The binder covers a largely helical surface of its target, a protein of the transcriptional regulator superfamily from Verrucomicrobiota. Nonpolar side chains mingle there with charged ones, beside loops that offer backbone groups for hydrogen bonding.

Target sequence: MFGYGKMANYAIASLSYLAANYEKEGFKANSQTIATARNLSRPLVGKLMSQMSTAGLVNGTPGPGGGFFLSRAPKDITLLEIVRLFEKVEEALMCPFGPGWCGNGDPCPFHYELEDKRDEMMTWLAETNLEVFTKHPIKPEHGFVESEK

Starting design, a 94-residue minibinder: NIFDIYFALMFGPENPYYKFYFKAMDILDEAEEKGETHEEISEKLLDFLKKKGLDEIYERLKEAAKYIPAESHEQLINNFRWIIMFLFTTAASQ

In silico complex, binder last:
């Protein structure tokens, strides 16, 4: 069973491993290596790498002696580009009280704070790239760990 | 979900709110699997926050929950995730 709503997390965890090693000449990693590094199952990583290859984020050859590597430098791959493969970002960031909530025409007490946070998150997704993982590797704790055996 | 990615990258495991944030998200993941109602979700989250001494987040969630619509279960869970992320990032920034 796939962890619904977590595929973007697992993709970022997998790609972050490739990003952290991008500068190593000739670097590539197979699904098993990535899975071990991120505490994910090999089949899940295999599926993710196939999806990332189709999306143009990863190159490589499957099978023995093969491996995957980023198709572009980490600084050229934004988190927004990755997340959009798995989630409808605009819908996920809609006001949690609905677009027409303000019952009497006035905004609710949280309106401006939530609006600011939504704008902050969109900007953050669009401006944050995989290079962040060359400095601060994300650990595969909560949110990046597959819950299957 | 995008909320977990944001929180994890902004604060990291050394932040005192990190494990509590992900415990709250576990409650929402369970609610999604079980099809729990708005009332059941609110009760579980508020109980968790109170037992962990997260009083400011508790009070803010208690108020915010009154405004969360329940048009579909998927939307209900996402709305709670949004609010939890918002409240925890506010607290974790201080």
């Amino acid at each position: 069973m796939f962890g619904y709503g977590k595929m973007a997390n697992y993709a970022i965890a997998s790609l972050s491993y490739l990003a952290a090693n991008y500068e190593k000449e000739g670097f590539k990693a197979n699904s098993q290596t990535i899975a071990t590094a991120r505490n994910l199952s090999r089949p899940l990583v295999g599926k993710l790498m196939s999806q990332m290859s189709t999306a143009g984020l990863v190159n490589g050859t499957p099978g023995p002696g093969g491996g995957f590597f980023l198709s572009r430098a980490p600084k050229d791959i934004t988190l927004l580009e990755i997340v959009r493969l798995f989630e409808k970002v605009e819908e996920a960031l809609m006001c949690p009280f609905g677009p027409g909530w303000c019952g009497n025409g006035d905004p609710c007490p949280f309106h401006y704070e939530l609006e600011d946070k939504r704008d902050e998150m969109m900007t953050w997704l669009a401006e944050t790239n995989l290079e962040v993982f060359t400095k601060h590797p994300i650990k595969p704790e909560h949110g990046f760990v597959e819950s299957e055996k | 979900n995008i909320f977990d990615i944001y929180f994890a990258l902004m604060f990291g495991p050394e932040n005192p709110y990190y494990k509590f944030y992900f415990k709250a998200m576990d409650i929402l993941d369970e609610a999604e699997e079980k099809g729990e109602t708005h009332e059941e979700i609110s009760e579980k989250l508020l109980d968790f926050l109170k037992k962990k001494g997260l009083d400011e987040i508790y009070e803010r969630l208690k108020e915010a929950a009154k405004y969360i619509p329940a048009e579909s279960h998927e939307q209900l869970i996402n709305n709670f995730r949004w609010i939890i992320m918002f409240l925890f990032t506010t607290a974790a920034s201080q």

All structures and binding outcomes here are computed predictions, and none comes from an assay. Each step edits the incumbent, the best binder so far, which is replaced only when a variant ranks above it.

## Step 1: N79I

How is predicted binding affected by N79I? It isn't, really. In binder helix 5, isoleucine still rests against target P96 but cannot hydrogen-bond to its backbone as asparagine does. That bond appears dispensable, though contacts also change elsewhere. The incumbent keeps N79.

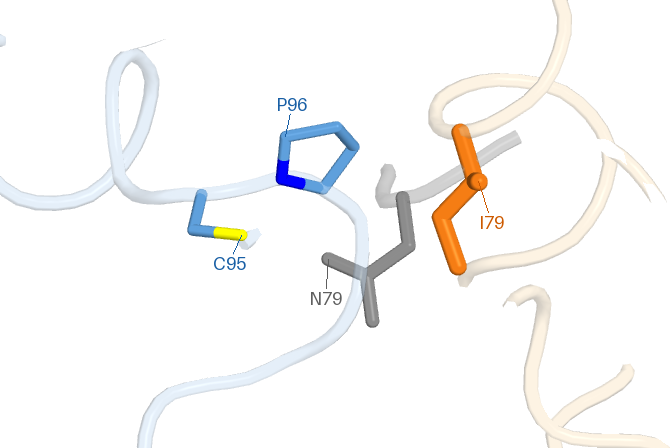
N79I beside target C95 and P96, with the old side chain gray, the new one orange and target residues blue. Only one of the repeated predictions is pictured each time, with dashes for its possible hydrogen bonds; a bond that most other predictions lack is treated as absent in the text.

## Step 2: F3R

Does F3R reduce predicted binding? Yes, it does. In binder helix 1, F3 lies against target L93 and M121. Arginine instead hydrogen-bonds to the backbone of target A92, and the binder shifts. A charged group probably suits this greasy patch poorly.

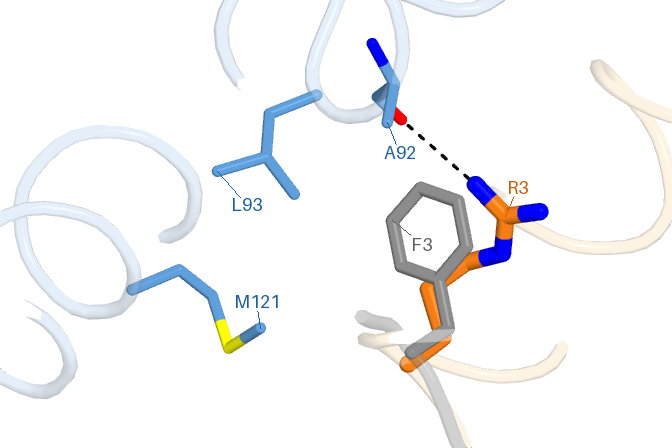
F3R with target A92, L93 and M121.

## Step 3: F3A

Hypothetically, would F3A make binding worse or better? Worse, the prediction says. Alanine loses target L93 and only grazes M121. Since a small nonpolar residue also falls short, the position seems to need hydrophobic bulk, and F3 stays.

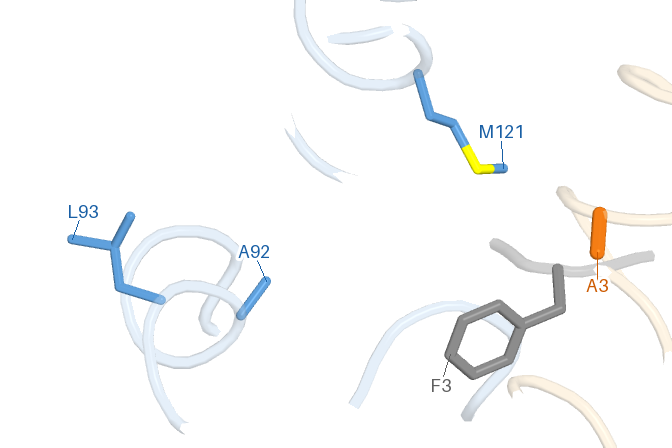
F3A with target A92, L93 and M121.

## Step 4: Y6N

Can Y6N be regarded as beneficial? No, it is predicted to be highly detrimental. In binder helix 1, Y6 sits against target M121 and W124, which small, polar asparagine presumably cannot cover. The variant cannot be placed reliably on the target, so its contacts are unknown.

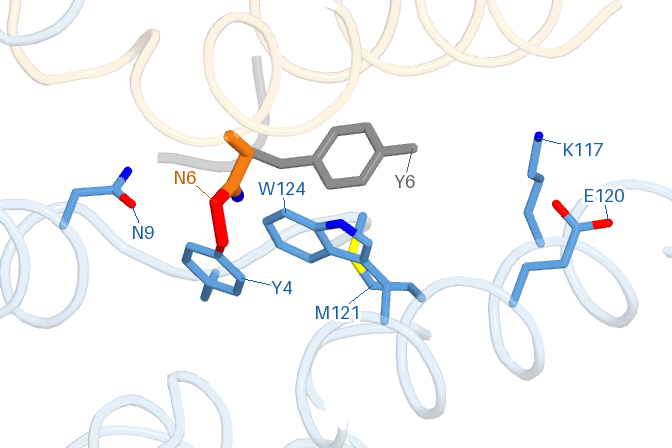
Y6N with target residues including E120, M121 and W124.

## Step 5: N1S

How does N1S affect computed binding? Positively, and the edit is carried forward. The binder's first residue hydrogen-bonds to target G5 and N9 through its backbone, whichever side chain it bears. Binder F22 newly touches target G143, but the contacts offer no clear explanation.

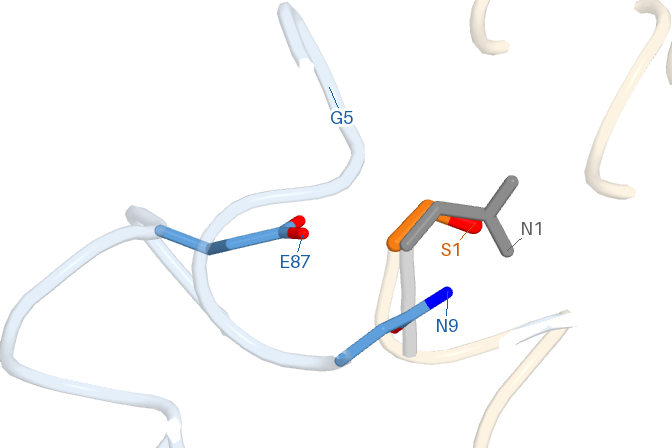
N1S with target G5, N9 and E87.

## Step 6: P69K

Does P69K reduce modelled binding? No, it increases it, giving a new incumbent. This binder loop residue keeps its contact with target F97 and adds a backbone-to-backbone hydrogen bond with target P96. Proline has no backbone NH to donate, so the gain may owe more to removing proline than to adding charge.

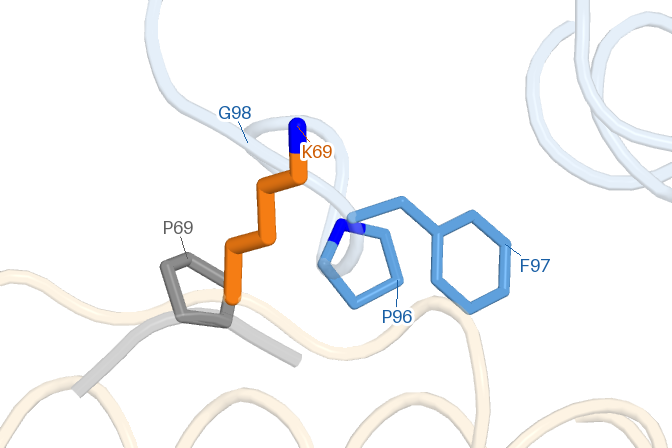
P69K with target P96, F97 and G98.

## Step 7: S1W and I2W

Would S1W with I2W make the binder worse or better? Worse, by prediction. Binder W1 adds contact with target Y4 and A92. At the start of helix 1, binder W2 reaches target M121, W124 and L125 but gives up V89 and a backbone hydrogen bond to E87. The large rings may fit awkwardly, though neither edit can be blamed alone.

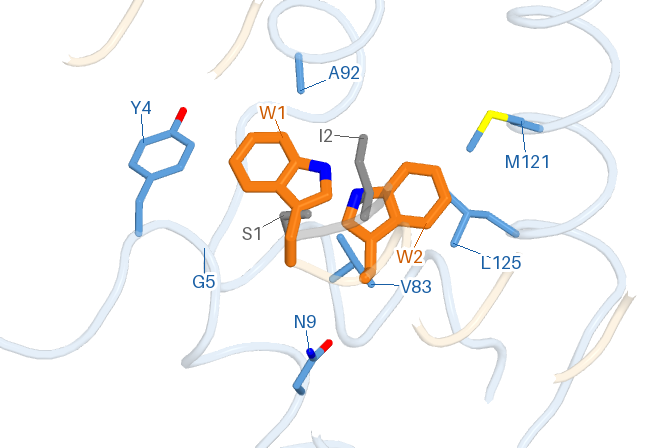
S1W and I2W with target residues including Y4, A92, M121 and L125.

## Step 8: F86L

Can F86L be counted as beneficial? No, it is computed to be inconsequential. In binder helix 5, leucine meets target E113, L114 and K117 just as phenylalanine does, suggesting that the aromatic ring is optional. F86 stays.

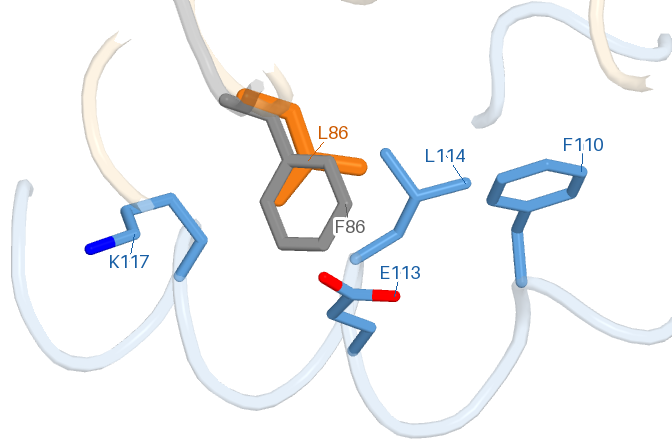
F86L with target F110, E113, L114 and K117.

## Step 9: F22M and T89S

How is predicted binding affected by F22M with T89S? Positively, and both join the incumbent. Position 22, in binder helix 2, has no lasting target contact before or after. In binder helix 5, S89 hydrogen-bonds to target K117, which threonine only brushes, while binder I2 gains target M121 and L125. These contacts may help, but the credit cannot be divided between the edits.

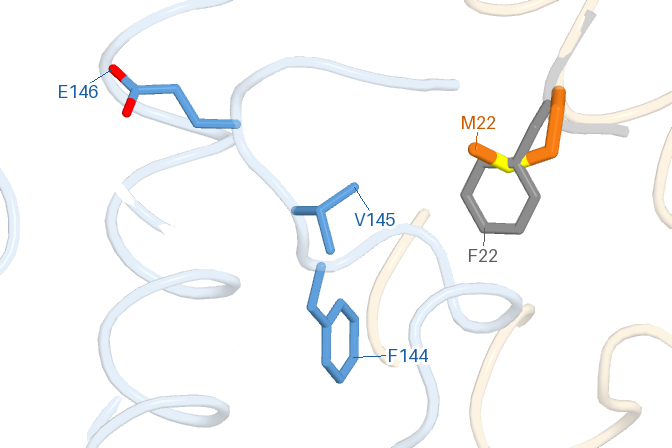
F22M with target F144, V145 and E146.

## Step 10: Y6M

Is Y6M expected to reduce binding? Yes, greatly. Methionine keeps contact with target M121 and W124 and adds L125, but tyrosine's hydrogen bond to target E120 disappears, as do binder backbone bonds to target E87. Together with Y6N, this suggests that the site favors a broad ring with a polar tip.

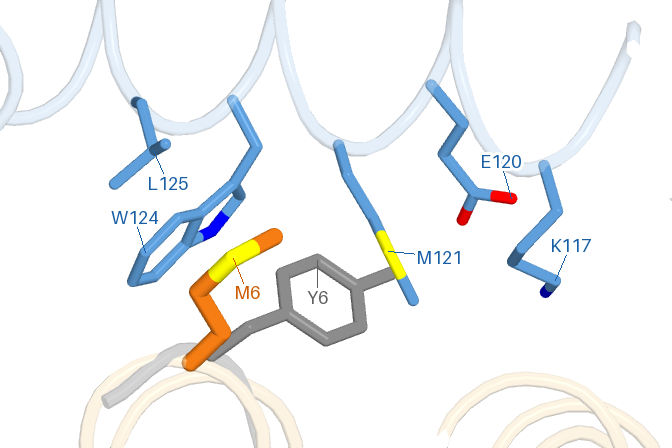
Y6M with target K117, E120, M121, W124 and L125.

## Step 11: E32F

Hypothetically, would E32F make binding worse or better? Neither, as modelled. In binder helix 2, glutamate has no stable partner on the target, whereas phenylalanine reaches target M1 and Y4. Contact at that end of the target chain apparently adds little, and E32 stays.

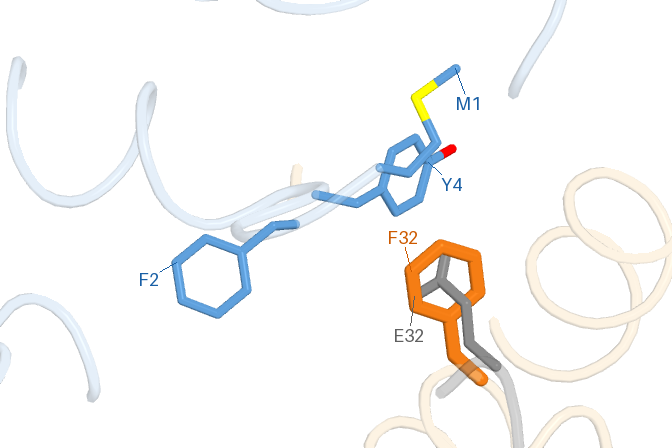
E32F with target M1, F2 and Y4.

## Step 12: I2H

Can I2H be regarded as helpful for engaging the target? No, predicted binding is far worse. Binder I2 nestles among target V89, L93, M121 and L125, while histidine merely skims target Y4, N9 and M121. Its polar ring is probably a poor match for this hydrophobic cluster.

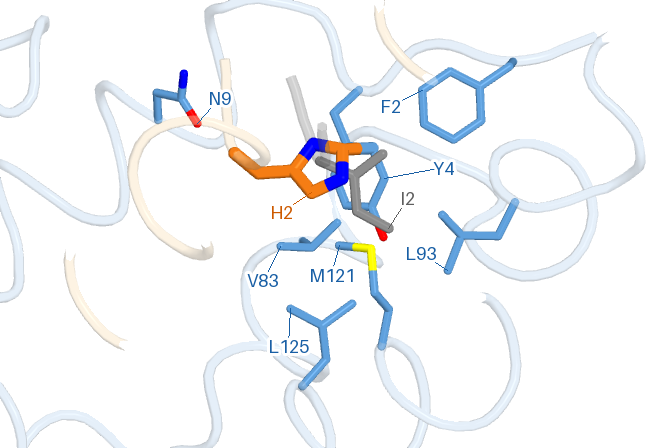
I2H with target residues including Y4, N9, L93, M121 and L125.

## Step 13: N79H and F86Y

How is computed binding affected by N79H with F86Y? Hardly at all, so neither is kept. Binder H79 loses the hydrogen bond to target P96 but adds contact with M94. Binder Y86 gains a hydrogen bond to target E113 but loses F110. These exchanges may be minor, or they may cancel.

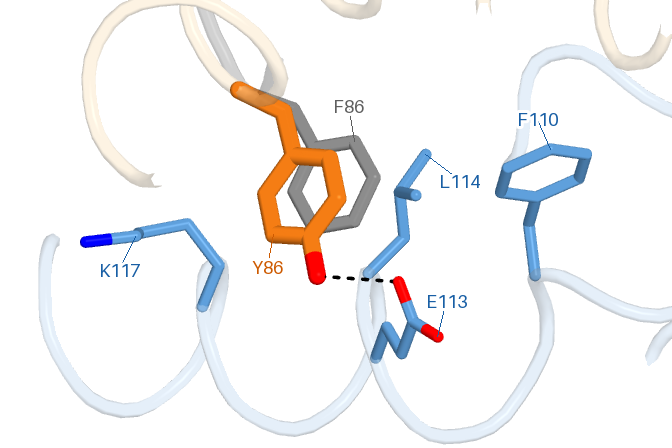
F86Y with target F110, E113, L114 and K117.

## Step 14: K69V and N78D

Do K69V and N78D together reduce predicted binding? Yes, and the incumbent stands. Binder V69 retains the backbone bond to target P96 and touches F97 and G98. In binder helix 5, D78 loses asparagine's contact with target A92, including a hydrogen bond to its backbone. Aspartate lacks the amide donor, a plausible cause that this pair cannot isolate.

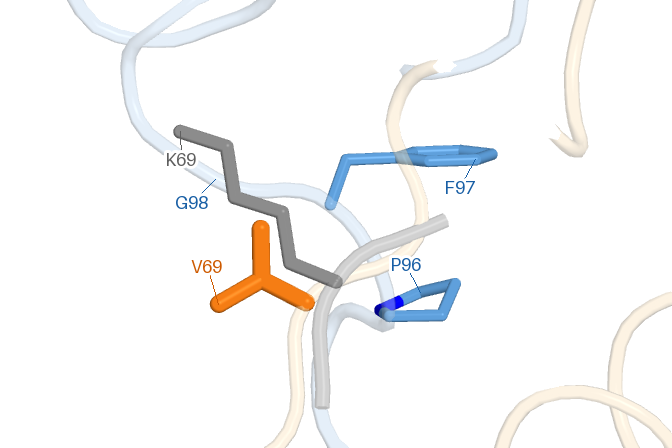
K69V with target P96, F97 and G98.

## Step 15: M10V and K69V

Would M10V with K69V make the binder worse or better? Better, by prediction, and both are carried forward. In helix 1, binder V10 touches target W124 as methionine does, and binder V69 preserves lysine's contacts with target P96 and F97. The contacts leave the gain unexplained. K69V appears in both this pair and the previous one, which points toward N78D as the earlier liability without proving it.

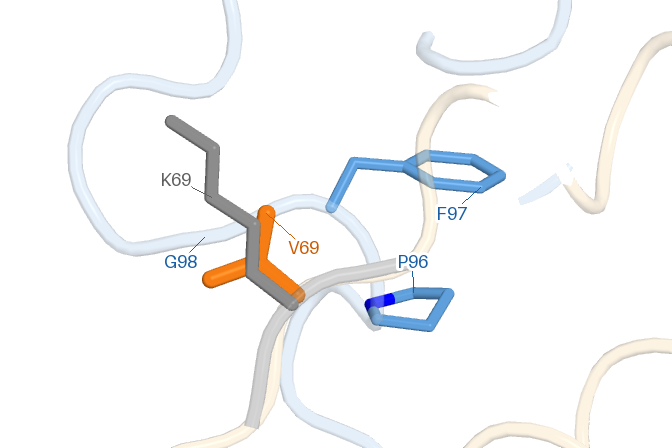
K69V beside target P96, F97 and G98.

## Step 16: I2Y

Can I2Y be considered beneficial? No, it is predicted to be detrimental. Tyrosine adds target V83 and A92 and hydrogen-bonds to the backbone of V89, but loses L93. Binder W82 also loses its bond to target M94. As with tryptophan and histidine, a ring seems to fit here less well than compact, branched isoleucine.

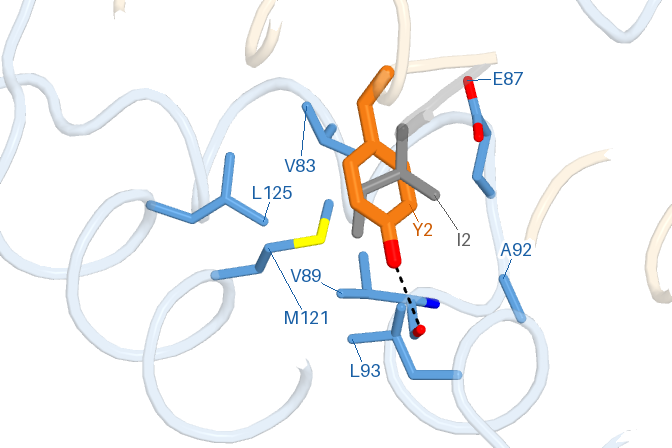
I2Y with target residues including V83, V89, A92 and L93.

## The resulting design

The overall best is the incumbent from step 15, predicted to bind far better than the start. It carries N1S, M10V, F22M, P69V and T89S.

Final sequence: SIFDIYFALVFGPENPYYKFYMKAMDILDEAEEKGETHEEISEKLLDFLKKKGLDEIYERLKEAAKYIVAESHEQLINNFRWIIMFLFSTAASQ

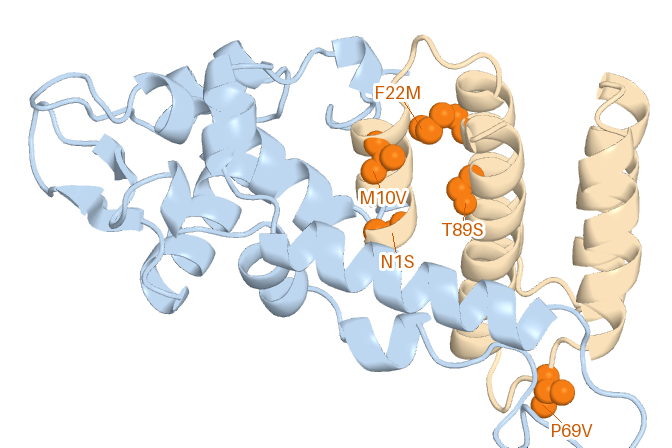
The final complex, with the target pale blue, the binder pale orange and side chains that differ from the start as orange spheres.

## What this target wants

The predictions favor a closely fitted hydrophobic face on binder helix 1, set against target L93, M121, W124 and L125. That means branched isoleucine at position 2, bulky phenylalanine at 3, and tyrosine at 6, which also bonds to target E120.

Along target A92 to F97, they favor hydrogen bonds to the backbone, from a non-proline residue at binder position 69 and probably an amide at 78. Binder W82 bonds and packs here too, though no edit tests it. Binder positions 79 and 86 are more tolerant, and serine at 89 offers a polar partner for target K117.

The predictions argue against rings at binder position 2, small or charged residues at 3, replacing the tyrosine at 6, and probably aspartate at 78. Added contact alone is no assurance of better predicted binding.